Q: What surface does this nanobody cover on its target, a lipocalin-like domain-containing protein from Christiangramia?

Target: MVRKIIYISLIASLMIYCSSDDSEELLITVDIEQGLLGEWHVESDCHRTHIWTFYDDGRFGYTFNNTTNIGSYSLSERNLTTRGFNDIGGGENNYTIMVLTQERLELDDKADFGIDYKLVRTCD

Starting nanobody: QVQLVESGGGLVQAGGSLRLSCAASGRTSSFNRMGWFRQAPGKEREFVAVVAWIGGLTDYAHSVKGRFTISRDNAKNTVYLQMNSLKPEDTAVYYCAVRASGSGGKREIYWGQGTQVTVSS

A model of the two together, with the target as the first chain:
């Protein structure tokens, strides 16, 4: 059973949620650990293979143009860290999960040089 | 060792265009982000634009969105910043930077020397 969760409201800080929701909205409707698992397509790049895969054993797959590189990930609440690809760089990347539903995953990279990702279960 | 060399800065009239280049060498297989920052006199360095090394997704500071375009030439390990509709407020030293994985997968940031862009009214 999956319940809709608005993370800011679970922290019981409605004033903070109201003051910050006009530009970015937190929307979590599934269990984070289970809901993250599987394949996610980069939405803006649906015309080609650009897939993030989260395995239940902590492996992270990055598939681009039919080449898959395997690294790892870890979760702490909404904080997602991805690490390493076997034979290419990629390094450590730290994201905050802002949206996680059955169909969508949105990640904010708030560090310098951040790139936000919008991912979907199915293209088109 | 990573080396970044910027070029293409100069003096331009408001409304004009410039194209900055940043050629990278060393450890390029470890890169994950490459892009541009700028620093005006008396101000802190601020983010301008970034491109993902693999996949090519881009992002921009709000103040330059729609006017600046970042792109990458994979064959030359070079990133470009096309700056259109330049304003006096864009006057700054522009720095190329790369975010790369270091030993143990730790994130490292390397910086170029900077190139001056001056926009006259």

A: It covers several strands and their neighboring loops. With each chain numbered sequentially, binder R33, F37, V50, A97 and R99 gather around target F113, and both arginines form salt bridges with target D109. In CDR2, I54 meets target Y62, F64 and I88, while L57 rests on target V42 and Y117. All structures here are predicted, and the binding outcomes are computed from them rather than measured.

Q: How does a candidate with binder substitutions N32→A, R99→S and I109→L fare?

A: It ranks about level with the start, which remains the incumbent. Originally, binder R99 pairs with target D109 and bonds to the target D112 backbone, N32 grazes target N93, and I109 has no steady partner. The candidate has no reliable pose, so contacts cannot explain the tie.

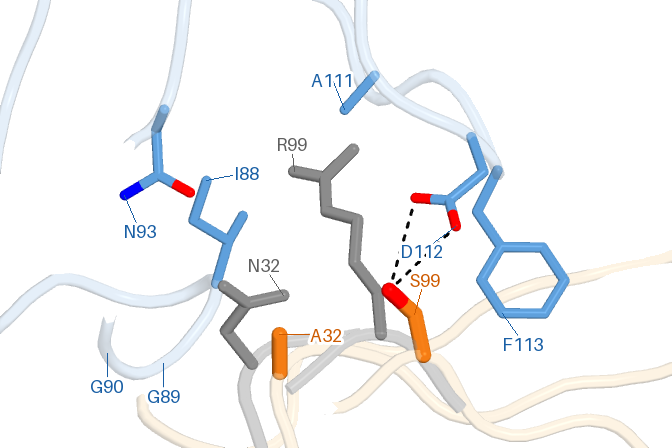
R99→S and N32→A near target I88, N93, D112 and F113, with old side chains gray, new ones orange and target residues blue. Only one of the repeated predictions is pictured each time, with dashes for its possible hydrogen bonds; the text counts only contacts that most of the models share.

Q: What about R33→L in CDR1?

A: It is predicted to bind better and becomes the incumbent. Leucine gives up the salt bridge to target D109, keeps target F113 and I115, and adds target I88. Binder N32, A52 and I54 also gain contacts with target I88, D87 and F85, respectively. This nonpolar patch probably suits a compact hydrocarbon better than a long, charged side chain.

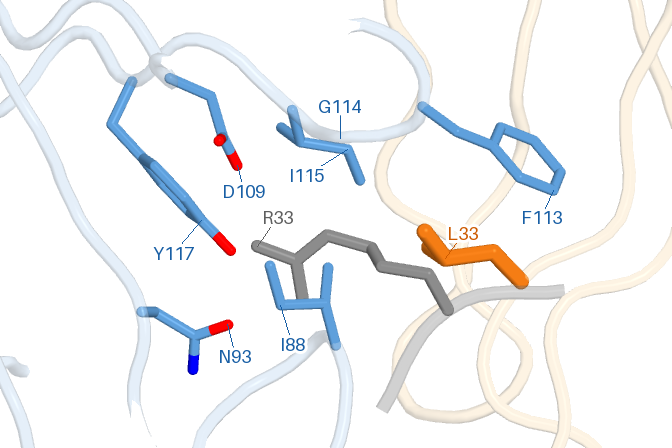
R33→L among target I88, D109, F113 and I115.

Q: And L57→P with R99→M?

A: The pair ranks far lower. In the incumbent, L57 lies against target V42, H50 and Y117, and R99 hydrogen-bonds to the backbone of target I88 and F113. No dependable pose emerges, but proline may distort CDR2, and methionine cannot supply those bonds.

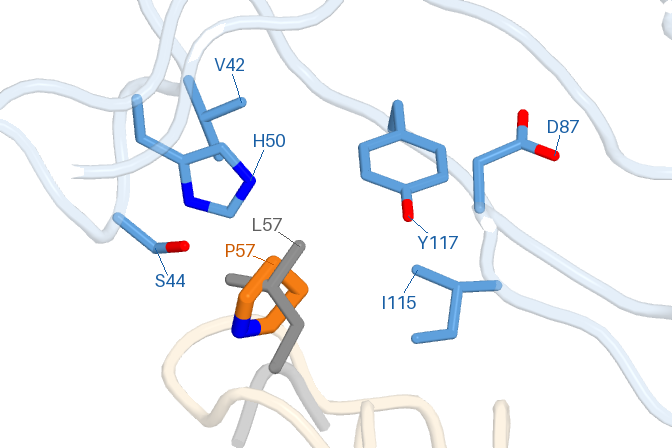
L57→P beside target V42, H50 and Y117.

Q: What happens with L33→I and L57→F?

A: The calculation strongly disfavors them. Binder L33 fits among target I88, F113 and I115, and L57 against the strands. Both replacements remain nonpolar, suggesting a problem of shape, although their new contacts are uncertain.

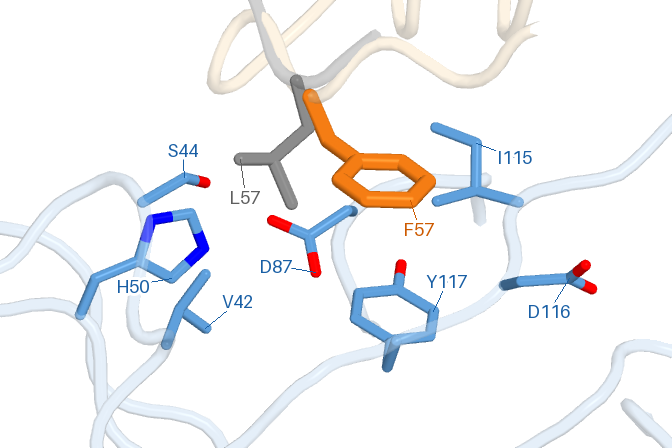
L57→F, overlaid on the incumbent's pose, near target V42, H50 and Y117.

Q: How do N32→V, G35→L and R107→L do?

A: They are predicted to bind much worse. Binder R107 hydrogen-bonds to target N93 and the backbone of G90 and E92, which a leucine side chain cannot do. Binder N32 touches target I88, and G35 skims target F113, where bulk might crowd. Without a trustworthy pose, the cause stays open.

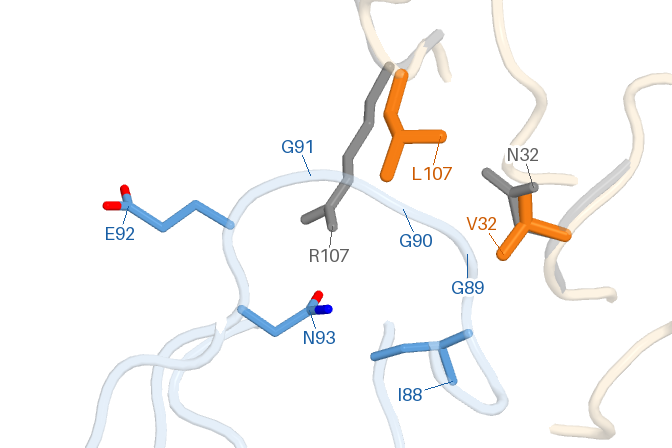
R107→L and N32→V, overlaid on the incumbent's pose, near target I88, G90, E92 and N93.

Q: What of L33→A, I54→V and D59→L?

A: This candidate underperforms badly in silico. Its placement is unclear, but shortening L33 and I54 could weaken their hold on target I88, F113, I115 and F85. It also replaces D59, which touches target I115 and bonds to the backbone of target D116 despite their like charges.

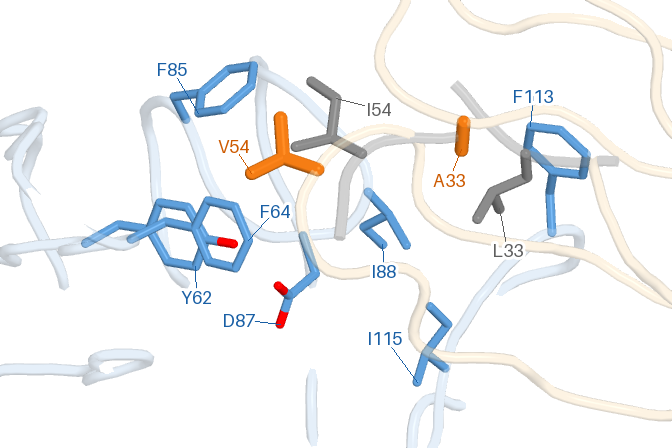
L33→A and I54→V near target F85, I88, F113 and I115.

Q: And L57→F paired with R99→T?

A: It ranks far below the incumbent. Threonine is probably too short for arginine's bonds to the target I88 and F113 backbone, and phenylalanine may crowd target V42, H50 and Y117. Both candidates carrying F57 lack a convincing pose, though neither isolates it.

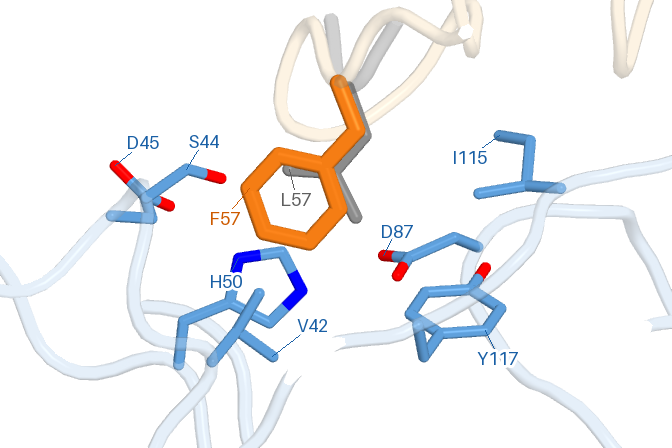
L57→F beside target V42, H50, I115 and Y117.

Q: What does I54→N do alone?

A: Predicted binding is much worse. Binder I54 leans on target F85, and with asparagine the complex cannot be placed reliably. A polar amide is likely a poor partner for that aromatic ring.

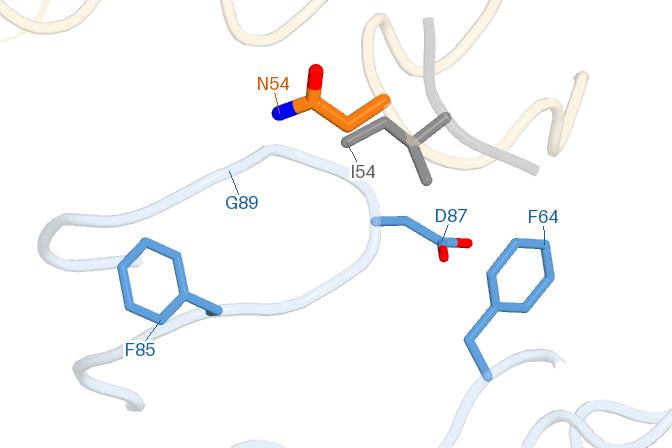
I54→N near target F64, F85 and D87.

Q: And I54→V alone?

A: It ranks lower, though less severely than asparagine. Valine loses the contact with target F85 and only brushes target Y62 and F64. Being one carbon smaller, it apparently lacks the reach in this setting.

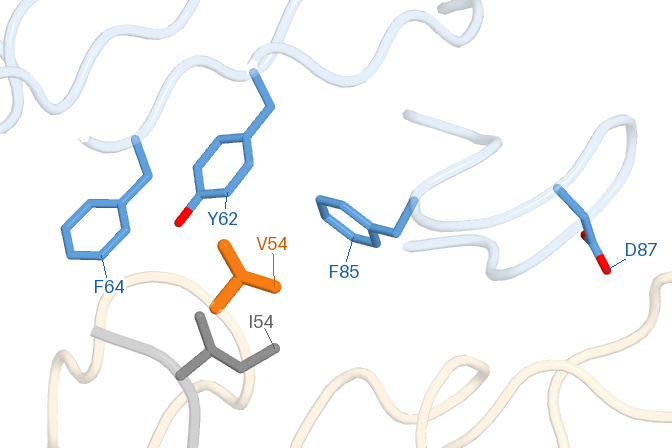
I54→V near target Y62, F64 and F85.

Q: How about L57→K with D59→L?

A: The pair is heavily disfavored by the calculation. Lysine puts a charge where leucine meets target V42, H50 and Y117, which may be costly to bury. Any relief from removing the acid near target D116 is hidden in the combined result, and the new contacts are unresolved.

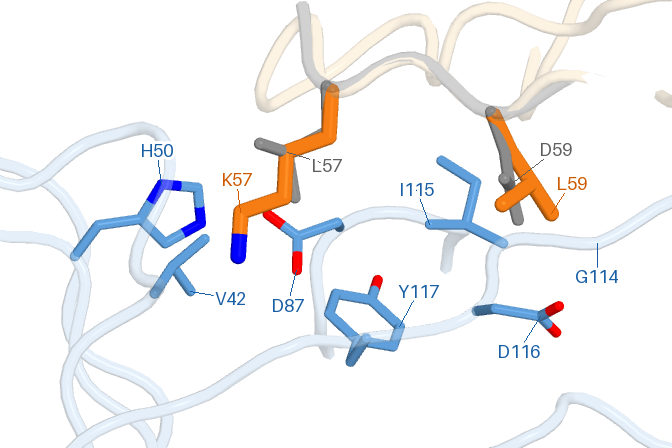
L57→K and D59→L, overlaid on the incumbent's pose, near target V42, H50, D116 and Y117.

Q: What comes of L33→G, I54→V and D59→W?

A: The ranking is essentially unchanged, so the incumbent stays. Binder G33 retains only a glancing contact with target F113, and V54 meets target D87 in place of F85. Binder W59 spreads over target I115, D116 and Y117, keeping the D116 backbone bond. Elsewhere, binder F47 gains target G114, L57 trades target Y117 for D45, and R99 loses its bond to target F113. Tryptophan's broad surface may offset the losses, but its effect is not isolated.

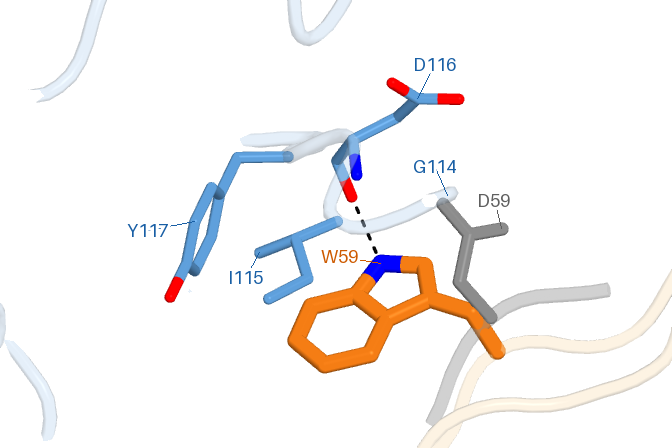
D59→W beside target I115, D116 and Y117.

Q: And N32→G with G35→D?

A: They rank much lower. Glycine removes the side chain that meets target I88, while aspartate introduces a charge near the ring of target F113. Either could hurt, and no clear pose distinguishes them.

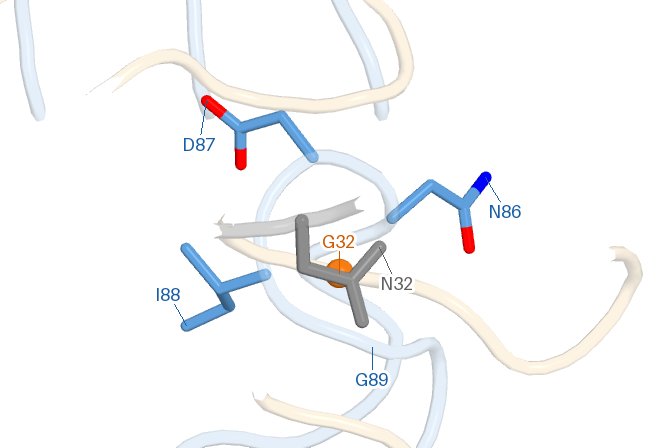
N32→G near target D87, I88 and G89.

Q: How does the combination of G35→S, L57→P and D59→T compare?

A: It underperforms by a wide margin in silico. The original residues lie near target F113, V42 and D116, respectively, but their replacements cannot be located with confidence. Proline at 57 again accompanies a large drop, consistent with a disturbed CDR2 backbone.

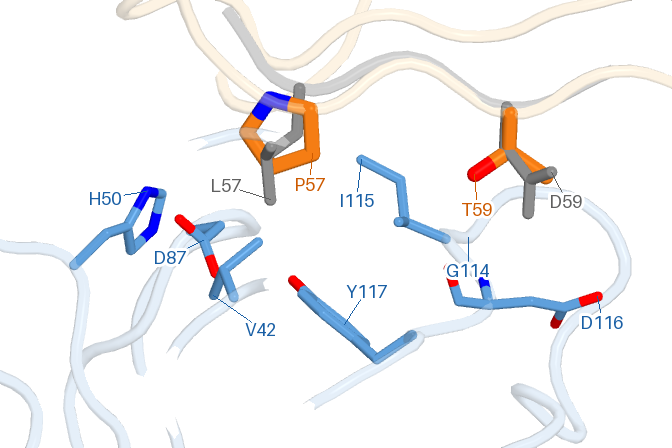
L57→P and D59→T, overlaid on the incumbent's pose, near target V42, H50, D116 and Y117.

Q: What about L33→R with I109→F?

A: This candidate is predicted to bind far worse. It returns a charge to the patch of target I88, F113 and I115, reversing the earlier gain. It also enlarges binder I109, which touches target F113 in the incumbent. Crowding may add to the penalty, though the pose is uncertain.

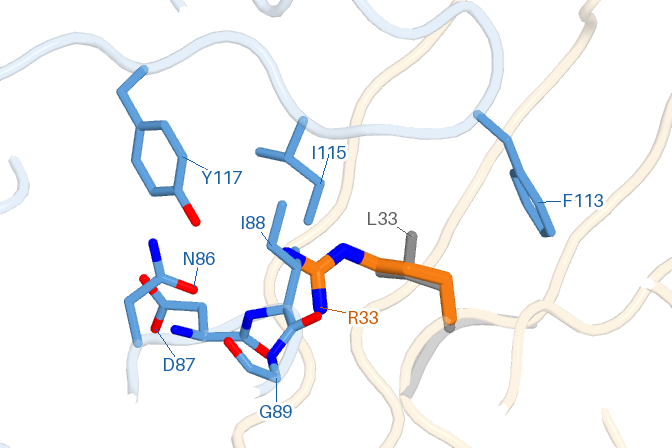
L33→R, overlaid on the incumbent's pose, among target I88, F113 and I115.

Q: And L57→I with R99→Y?

A: The calculation shows no real preference, and the incumbent stays. Isoleucine keeps target V42 and H50 while exchanging Y117 for I115. Tyrosine loses arginine's backbone bonds but still lies against target F113, suggesting those bonds are dispensable in this combination.

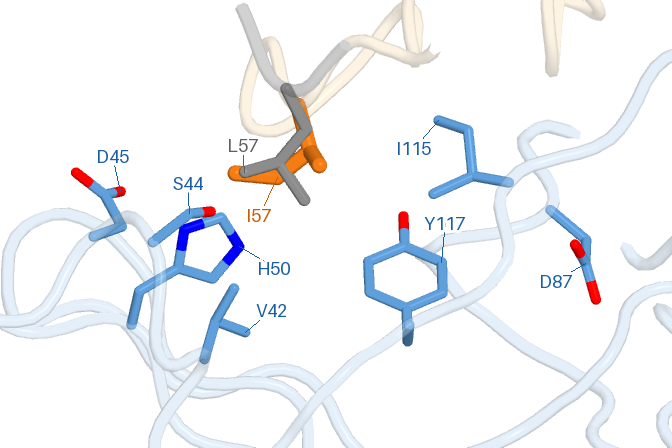
L57→I near target V42, H50, I115 and Y117.

Q: How do G55→Y and A100→V fare?

A: They outperform the incumbent in silico, and both are carried forward. Binder Y55 preserves glycine's backbone hydrogen bond to target R48 and adds packing against target Y62, F64 and D87. Position 100 has no steady target contact before or after. Covering the aromatic patch is the likelier explanation, although an indirect effect of valine is possible.

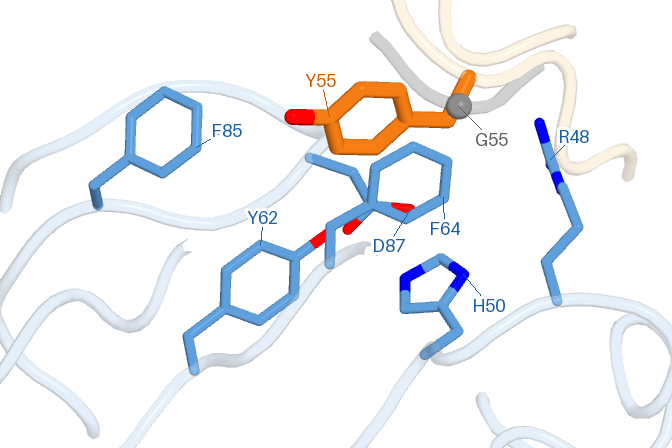
G55→Y near target R48, Y62, F64 and D87.

Q: What about L57→Y with A97→M?

A: They rank far below the new incumbent. There, L57 contacts target V42, I115 and Y117, and A97 sits against target F113. No credible pose is predicted, but either larger side chain could overfill an occupied space.

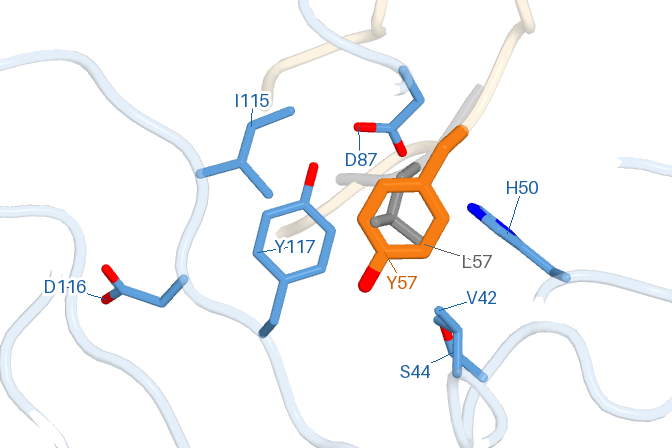
L57→Y beside target V42, I115 and Y117.

Q: And N32→L, R99→K and G102→L?

A: The calculation favors this candidate, making it the incumbent. Binder L32 keeps the contact with target I88, plausibly as a better nonpolar match. K99 retains the packing and backbone bond with target F113 but loses the bond to target I88. Position 102 still has no steady partner. Meanwhile, binder L33 gains target G114 and D59 loses target I115. No single substitution can take the credit.

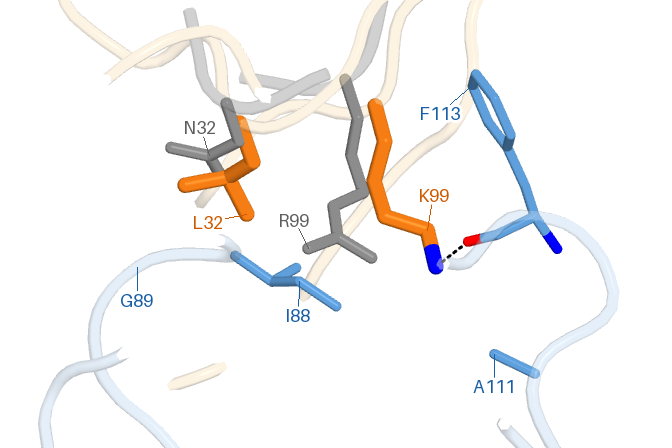
R99→K and N32→L near target I88 and F113.

Q: Which design ranks highest overall?

A: The one carrying N32→L, R33→L, G55→Y, R99→K, A100→V and G102→L. It is predicted to bind far better than the start, with a confidently modelled interface.

Its sequence: QVQLVESGGGLVQAGGSLRLSCAASGRTSSFLLMGWFRQAPGKEREFVAVVAWIYGLTDYAHSVKGRFTISRDNAKNTVYLQMNSLKPEDTAVYYCAVKVSLSGGKREIYWGQGTQVTVSS

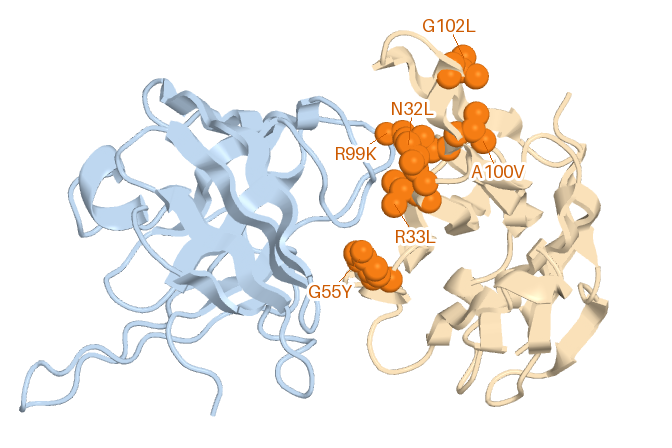
The final complex, with the target pale blue, the binder pale orange and side chains that differ from the start as orange spheres.

Q: What does this target want from a binder?

A: The predictions favor nonpolar coverage of target I88, F113 and I115. Leucine at binder 33 has the clearest support, with L32 beside it and F37, V50, A97 and I109 surrounding target F113. At binder 99, they accept lysine, arginine or tyrosine against that same ring.

In CDR2, they favor isoleucine at 54 against target F85, tyrosine at 55 over target Y62 and F64, and leucine or isoleucine at 57 against target V42 and H50. Binder D59 and R107 supply hydrogen bonds.

They argue against a smaller or polar residue at 54. Proline, lysine or aromatics at 57, a return to arginine at 33, and larger residues at 35 or 97 also look best avoided, although those losses come from combined substitutions.